# Mutating a minibinder against MutT4

The target is the putative mutator protein MutT4 from Lactobacillaceae.

Target sequence: MATGYIGDIRRLVGHMPLILNTAGGILLNDKKQVLLNLRTDTHNWSLPGGYMEFGETFAQTCVREYKEDSGVDVEIVRPLKLFDEGIFTYPNGDKVQNVTQLFLVKKVGGGLLSAETDETIELDYFDFDQLPPLLNQQTEDMLAFAKDNV

Starting binder: MTEAERTLREIREILDEQLADPGLTGGQRANFEQLRESLAKMTRYRDEQRLTRWARRLLPFVEELAAQ

Every structure and outcome here is computed, not measured.

## K to R at position 41, F to H at position 61

Binder K41 forms a salt bridge with target E140, and binder F61 rests against target D41, T42 and H43. Can similar side chains stand in?

Prediction: Binding is reduced, and no reliable pose emerges. Histidine may be too polar to replace phenylalanine, though either mutation could be responsible.

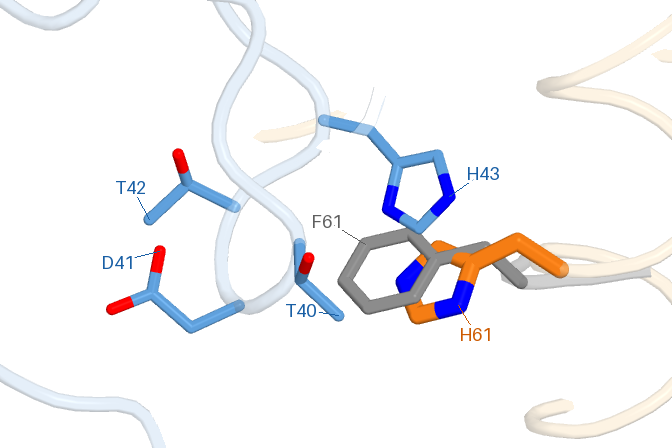
F to H at position 61 near target T40–H43, with old side chains gray, new ones orange and target residues blue. Throughout, dashed lines are the polar contacts of just the one model drawn; only those that persist from model to model count as bonds in the text.

## Q to Y at position 28, R to Y at position 53, F to L at position 61

Binder Q28 has no stable contact, R53 pairs with target E122, and F61 meets target D41–H43. What does a less polar surface do?

Prediction: A large loss, with the pose uncertain. Removing both a charge pair and a flat ring is a plausible cause.

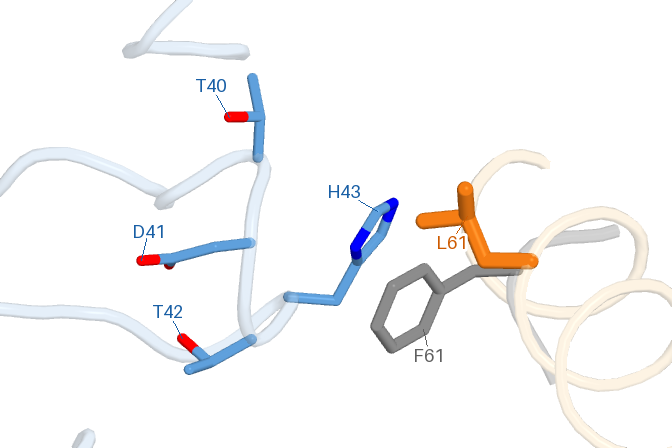
F to L at position 61, overlaid on the incumbent's pose near target T40–H43.

## Y to L at position 45, R to A at position 50, F to H at position 61

Binder Y45 grazes target F126 and Q130–P132, R50 engages target D124, Y125 and F126, and F61 meets target D41–H43. Will smaller residues serve?

Prediction: The calculation strongly disfavors them and cannot place the binder reliably. Alanine's inability to pair with target D124 may contribute.

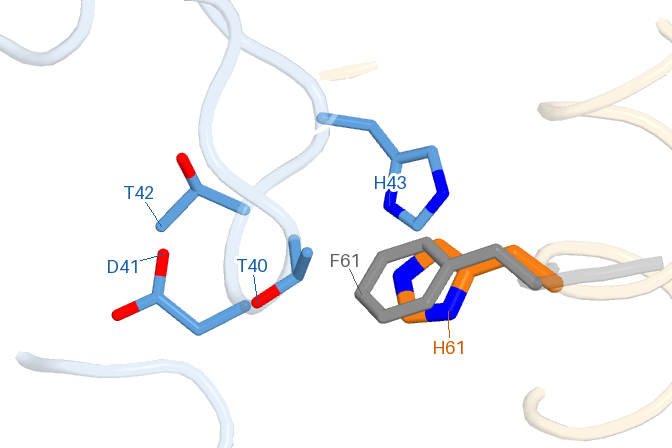
F to H at position 61 beside target T40–H43.

## N to Q at position 31, Q to K at position 34, R to A at position 50

Binder N31 touches target P91, Q34 hydrogen-bonds to the target's L135 backbone, and R50 pairs with target D124. What if the positive charge moves to position 34?

Prediction: Binding is reduced and the pose is doubtful. The missing arginine is again a suspect.

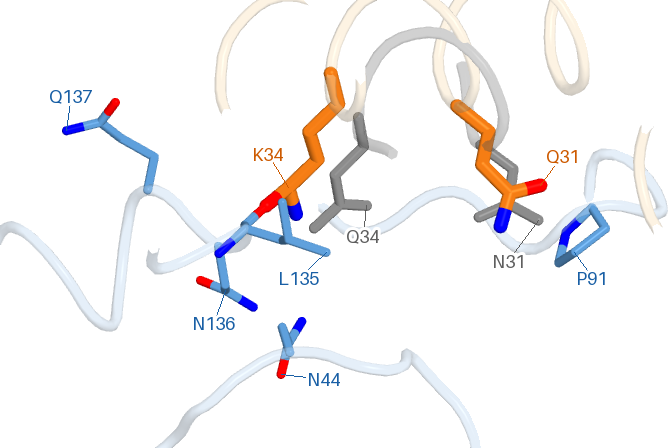
Q to K at position 34 and N to Q at 31, near target P91 and L135.

## S to W at position 38, R to H at position 50, F to N at position 61

Binder S38 hydrogen-bonds to target N44, while R50 holds target D124 and F61 meets target D41–H43. How does redistributing bulk fare?

Prediction: It is computed to be very unfavorable, with no dependable pose. Tryptophan may crowd the interface, and histidine is usually uncharged.

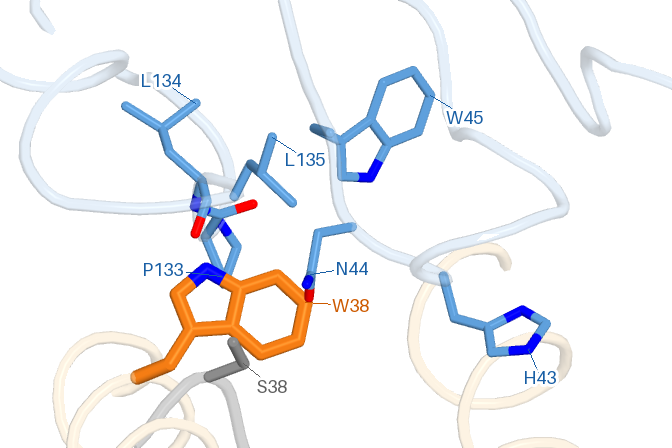
S to W at position 38 near target N44 and P133.

## R to W at position 50, W to V at position 54

Binder R50 engages target D124–F126, and W54 lies against target W45, F126, P132 and P133. Can the tryptophan move one helical turn?

Prediction: Binding is greatly reduced and the pose unresolved. Valine probably underfills the hydrophobic patch, while tryptophan cannot form a salt bridge.

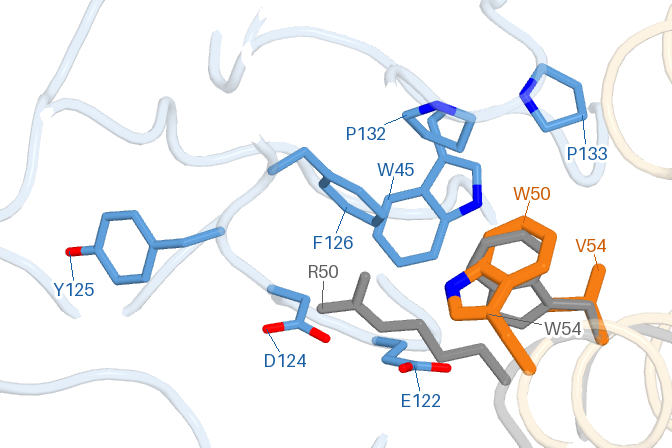
R to W at position 50 and W to V at 54, overlaid on the incumbent's pose near target W45 and D124–F126.

## G to R at position 27, Q to M at position 28, F to Y at position 61

Binder G27 brushes target T89 and G93, Q28 lacks a steady partner, and F61 meets target D41–H43. Do larger residues matter here?

Prediction: Binding is essentially unchanged. Binder R27 reaches target P91 as N31 leaves it, M28 finds no partner, and Y61 keeps target H43. The exchanges may cancel.

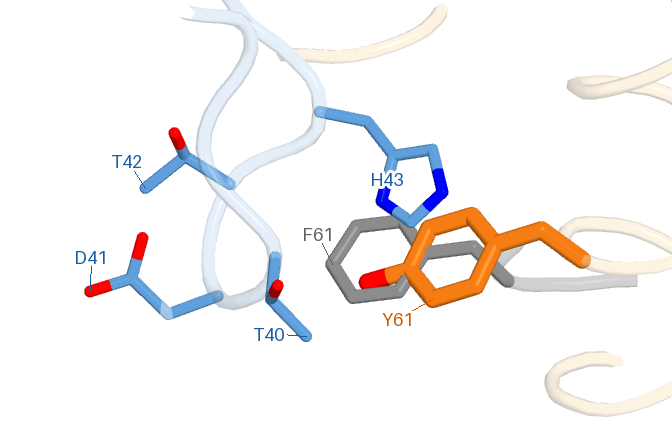
F to Y at position 61 near target T40–H43.

## G to V at position 27, K to S at position 41, Y to W at position 45

Binder G27 and Y45 touch the target only lightly, whereas K41 pairs with target E140. How does bulk trade against charge?

Prediction: The calculation has no clear preference. Binder V27 and S41 make only glancing contacts, but W45 settles against target F126 and P132, perhaps offsetting the lost salt bridge.

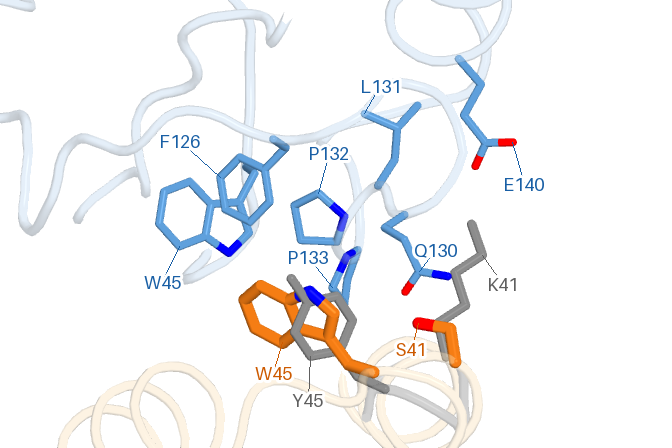
Y to W at position 45 and K to S at 41, near target F126, P132 and E140.

## S to I at position 38, F to Y at position 61

Binder S38 hydrogen-bonds to target N44, and F61 meets target D41–H43. What follows from removing one hydroxyl and adding another?

Prediction: A gain, making this variant the incumbent. Binder I38 fits against target N44 and P133, and Y61 keeps target H43. Isoleucine's nonpolar packing is the likelier cause, since Y61 also appeared in a neutral variant, but neither is tested alone.

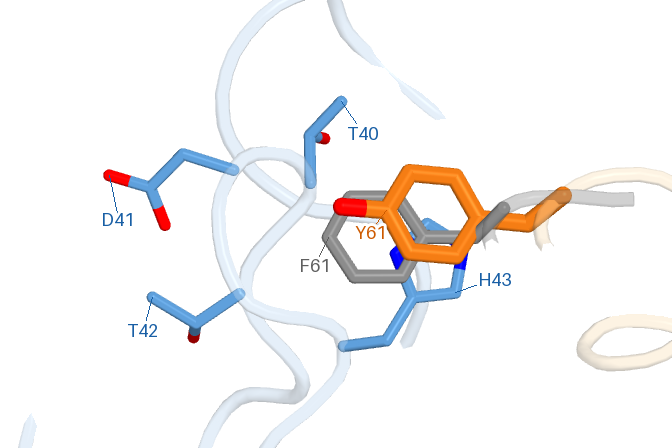
F to Y at position 61 beside target T40–H43.

## G to D at position 27, Y to A at position 45, Y to N at position 61

Binder G27 has no steady contact, Y45 touches target P132 and the Q130 backbone, and Y61 meets target H43. Are the rings needed?

Prediction: The variant is strongly disfavored and has no trustworthy pose. Lost packing surface may explain this.

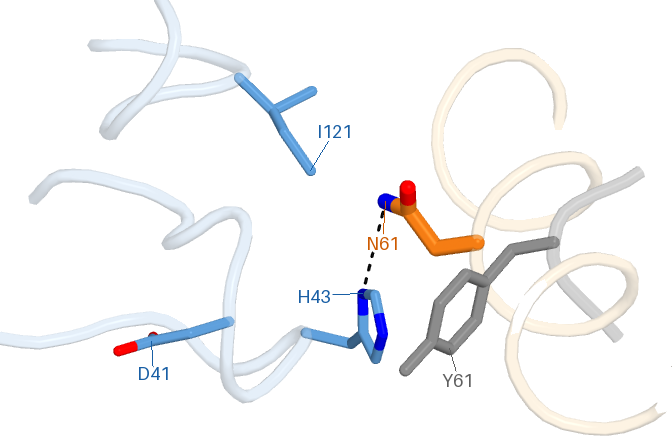
Y to N at position 61 near target D41, H43 and I121.

## R to E at position 57, L to I at position 58

Binder R57 leans on target I121, and L58 skims target H43. What does reversing a charge do?

Prediction: Binding is sharply reduced, with an uncertain pose. Glutamate may be repelled by nearby target E116 and E122.

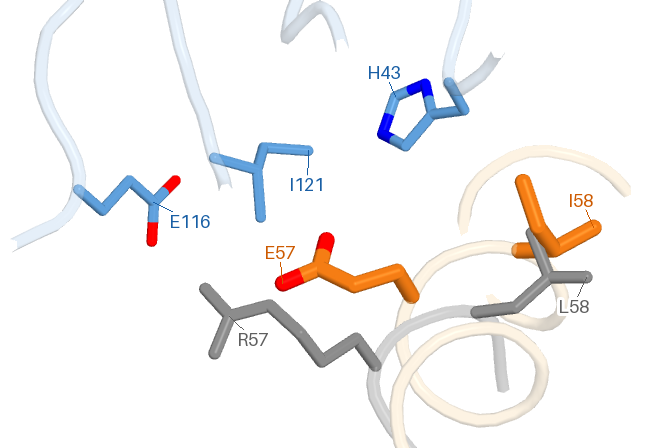
R to E at position 57 and L to I at 58, near target H43, E116 and I121.

## I to Y at position 38, Y to R at position 45, R to I at position 53

Binder I38 contacts target N44 and P133, Y45 touches target Q130 and P132, and R53 pairs with target E122. Can these chemistries trade places?

Prediction: A large loss, without a settled pose. Tyrosine may be too big at 38, and isoleucine cannot pair with an acid.

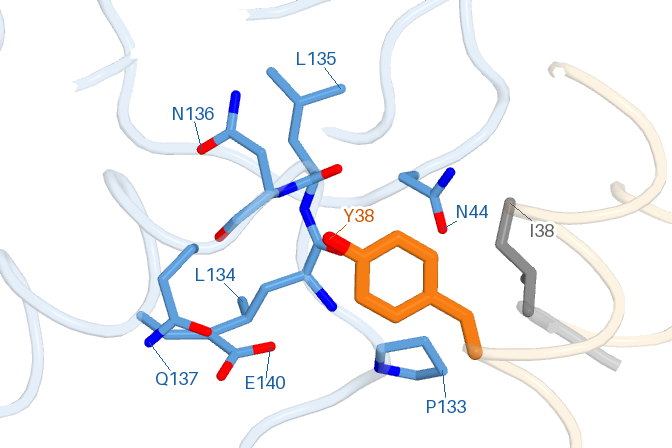
I to Y at position 38 near target N44 and P133.

## A to L at position 30, Y to M at position 45, R to K at position 50

Binder A30 has no lasting contact, Y45 touches target Q130 and P132, and R50 engages target D124–F126. How do these replacements compare?

Prediction: Binding is improved, and all three carry forward. Binder L30 reaches target T89, M45 covers target P132 and P133, and K50 keeps arginine's partners. Binder R53 adds a salt bridge to target D124, though K41 loses target E140. Added packing with charge preserved probably helps.

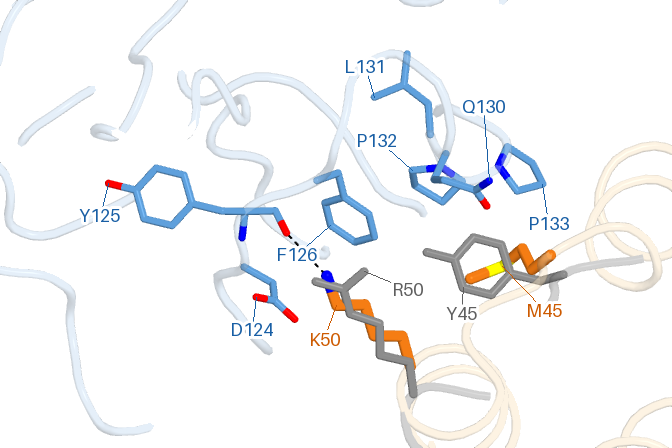
R to K at position 50 and Y to M at 45, near target D124–F126 and Q130–P133.

## M to A at position 42, L to V at position 65

Binder M42 presses on target P133, while L65 has no regular partner. Does trimming them matter?

Prediction: Trimming is computed to be unfavorable. Binder A42 hardly reaches target P133, and V65 remains unengaged. Binder K41 regains target E140, so weaker proline packing seems the likelier cause.

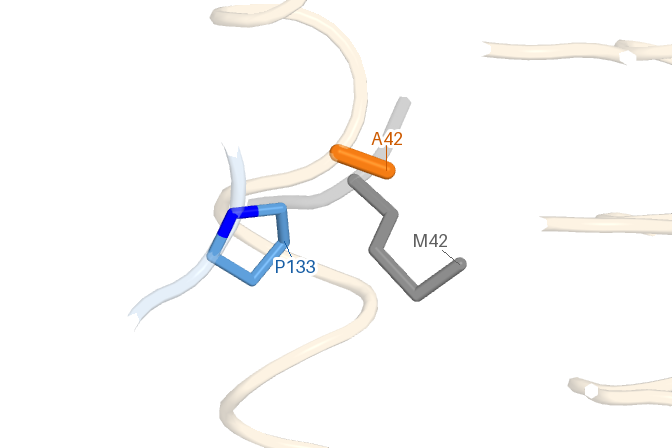
M to A at position 42 beside target P133.

## G to I at position 27, W to F at position 54, Y to F at position 61

Binder G27 lacks a steady contact. Binder W54 touches target L38, W45, P133 and the H43 backbone, and Y61 contacts target D41–H43. What if both rings lose their polar groups?

Prediction: The calculation favors this variant, which becomes the incumbent. Binder F54 nestles against target L38, H43, W45 and P133, F61 keeps target H43, and I27 brushes target P91–G93. Salt bridges return from binder K41 to target E140 and binder R57 to target E122. Smaller rings may let the binder seat better.

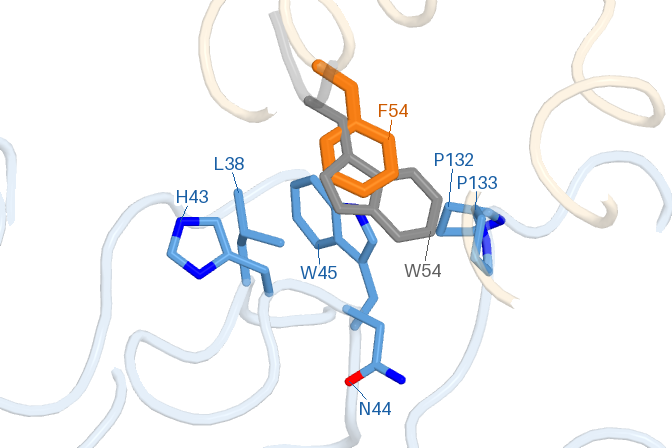
W to F at position 54 among target L38, H43, W45 and P133.

## Q to N at position 34, R to K at position 44, R to N at position 46

Binder Q34 now hydrogen-bonds to the target's T89 backbone. Binder R44 grazes target Q130, which R46 holds through packing and a backbone hydrogen bond. Will shorter residues do?

Prediction: A loss. Binder N34 and K44 have no stable partners, and N46 only skims target Q130, suggesting that reach matters.

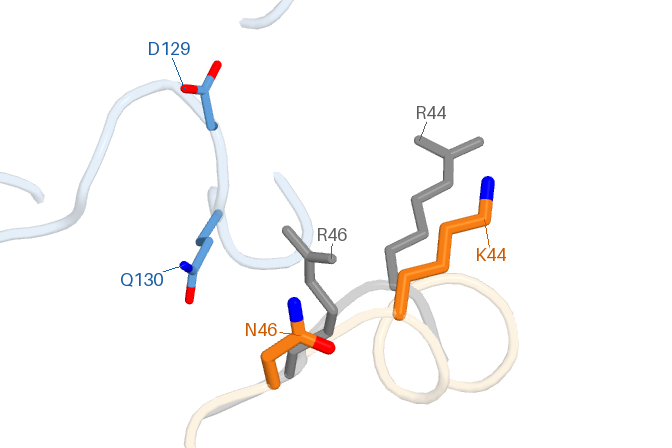
R to N at position 46 and R to K at 44, near target D129 and Q130.

## Q to R at position 18, R to K at position 44, R to G at position 57

Binder Q18 has no steady contact, R44 grazes target Q130, and R57 engages target I121 and E122. What happens when an arginine moves?

Prediction: Binding is greatly reduced. Binder R18 finds no partner, K44 still grazes target Q130, and G57 makes only a backbone hydrogen bond to target H43. The missing salt bridge and glycine's weak helix preference are likely contributors.

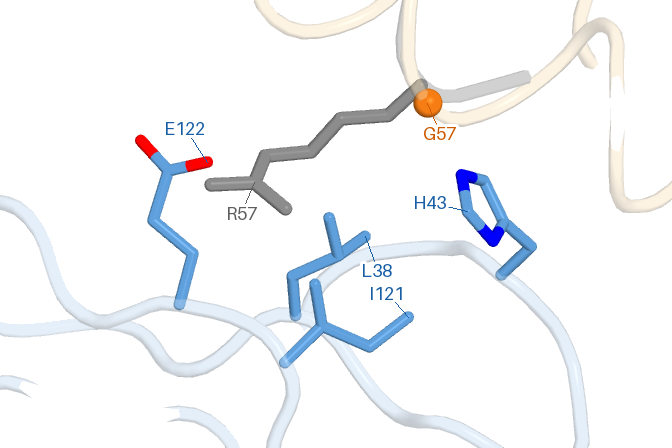
R to G at position 57 near target H43, I121 and E122.

## What the target wants

The best design is the incumbent carrying I27, L30, I38, M45, K50 and F54, with position 61 back to F. Its modelled interface is confident, and its predicted binding is greatly improved over the start.

Final binder: MTEAERTLREIREILDEQLADPGLTGIQRLNFEQLREILAKMTRMRDEQKLTRFARRLLPFVEELAAQ

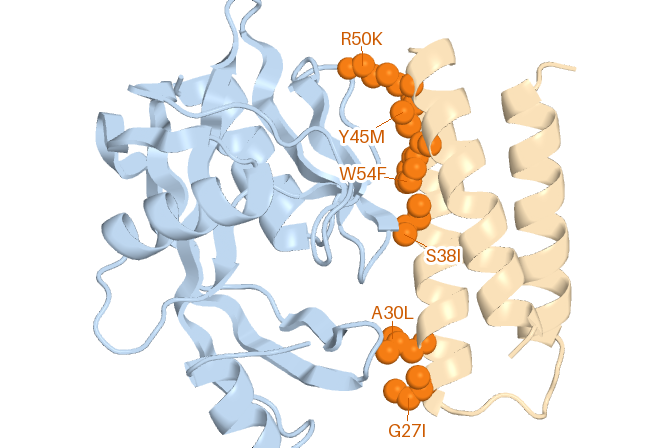
The final complex, with the target pale blue, the binder pale orange and changed side chains as orange spheres.

Mutations always came in groups, so individual preferences are inferences. The predictions favor nonpolar binder residues around target P132 and P133 (I38, M42, M45), phenylalanine at 54 against target L38 and W45, and F or Y at 61 against target H43. They also favor long, positive binder side chains at 50, 53 and 57, facing target E122 and D124. At the edges, binder L30 and Q34 reach target T89, and binder R46 holds target Q130, while the salt bridge from binder K41 appears dispensable.

The predictions argue against removing those three positive charges, putting large rings at 38, shrinking 42 to alanine or 54 to valine, and using H, L or N at 61.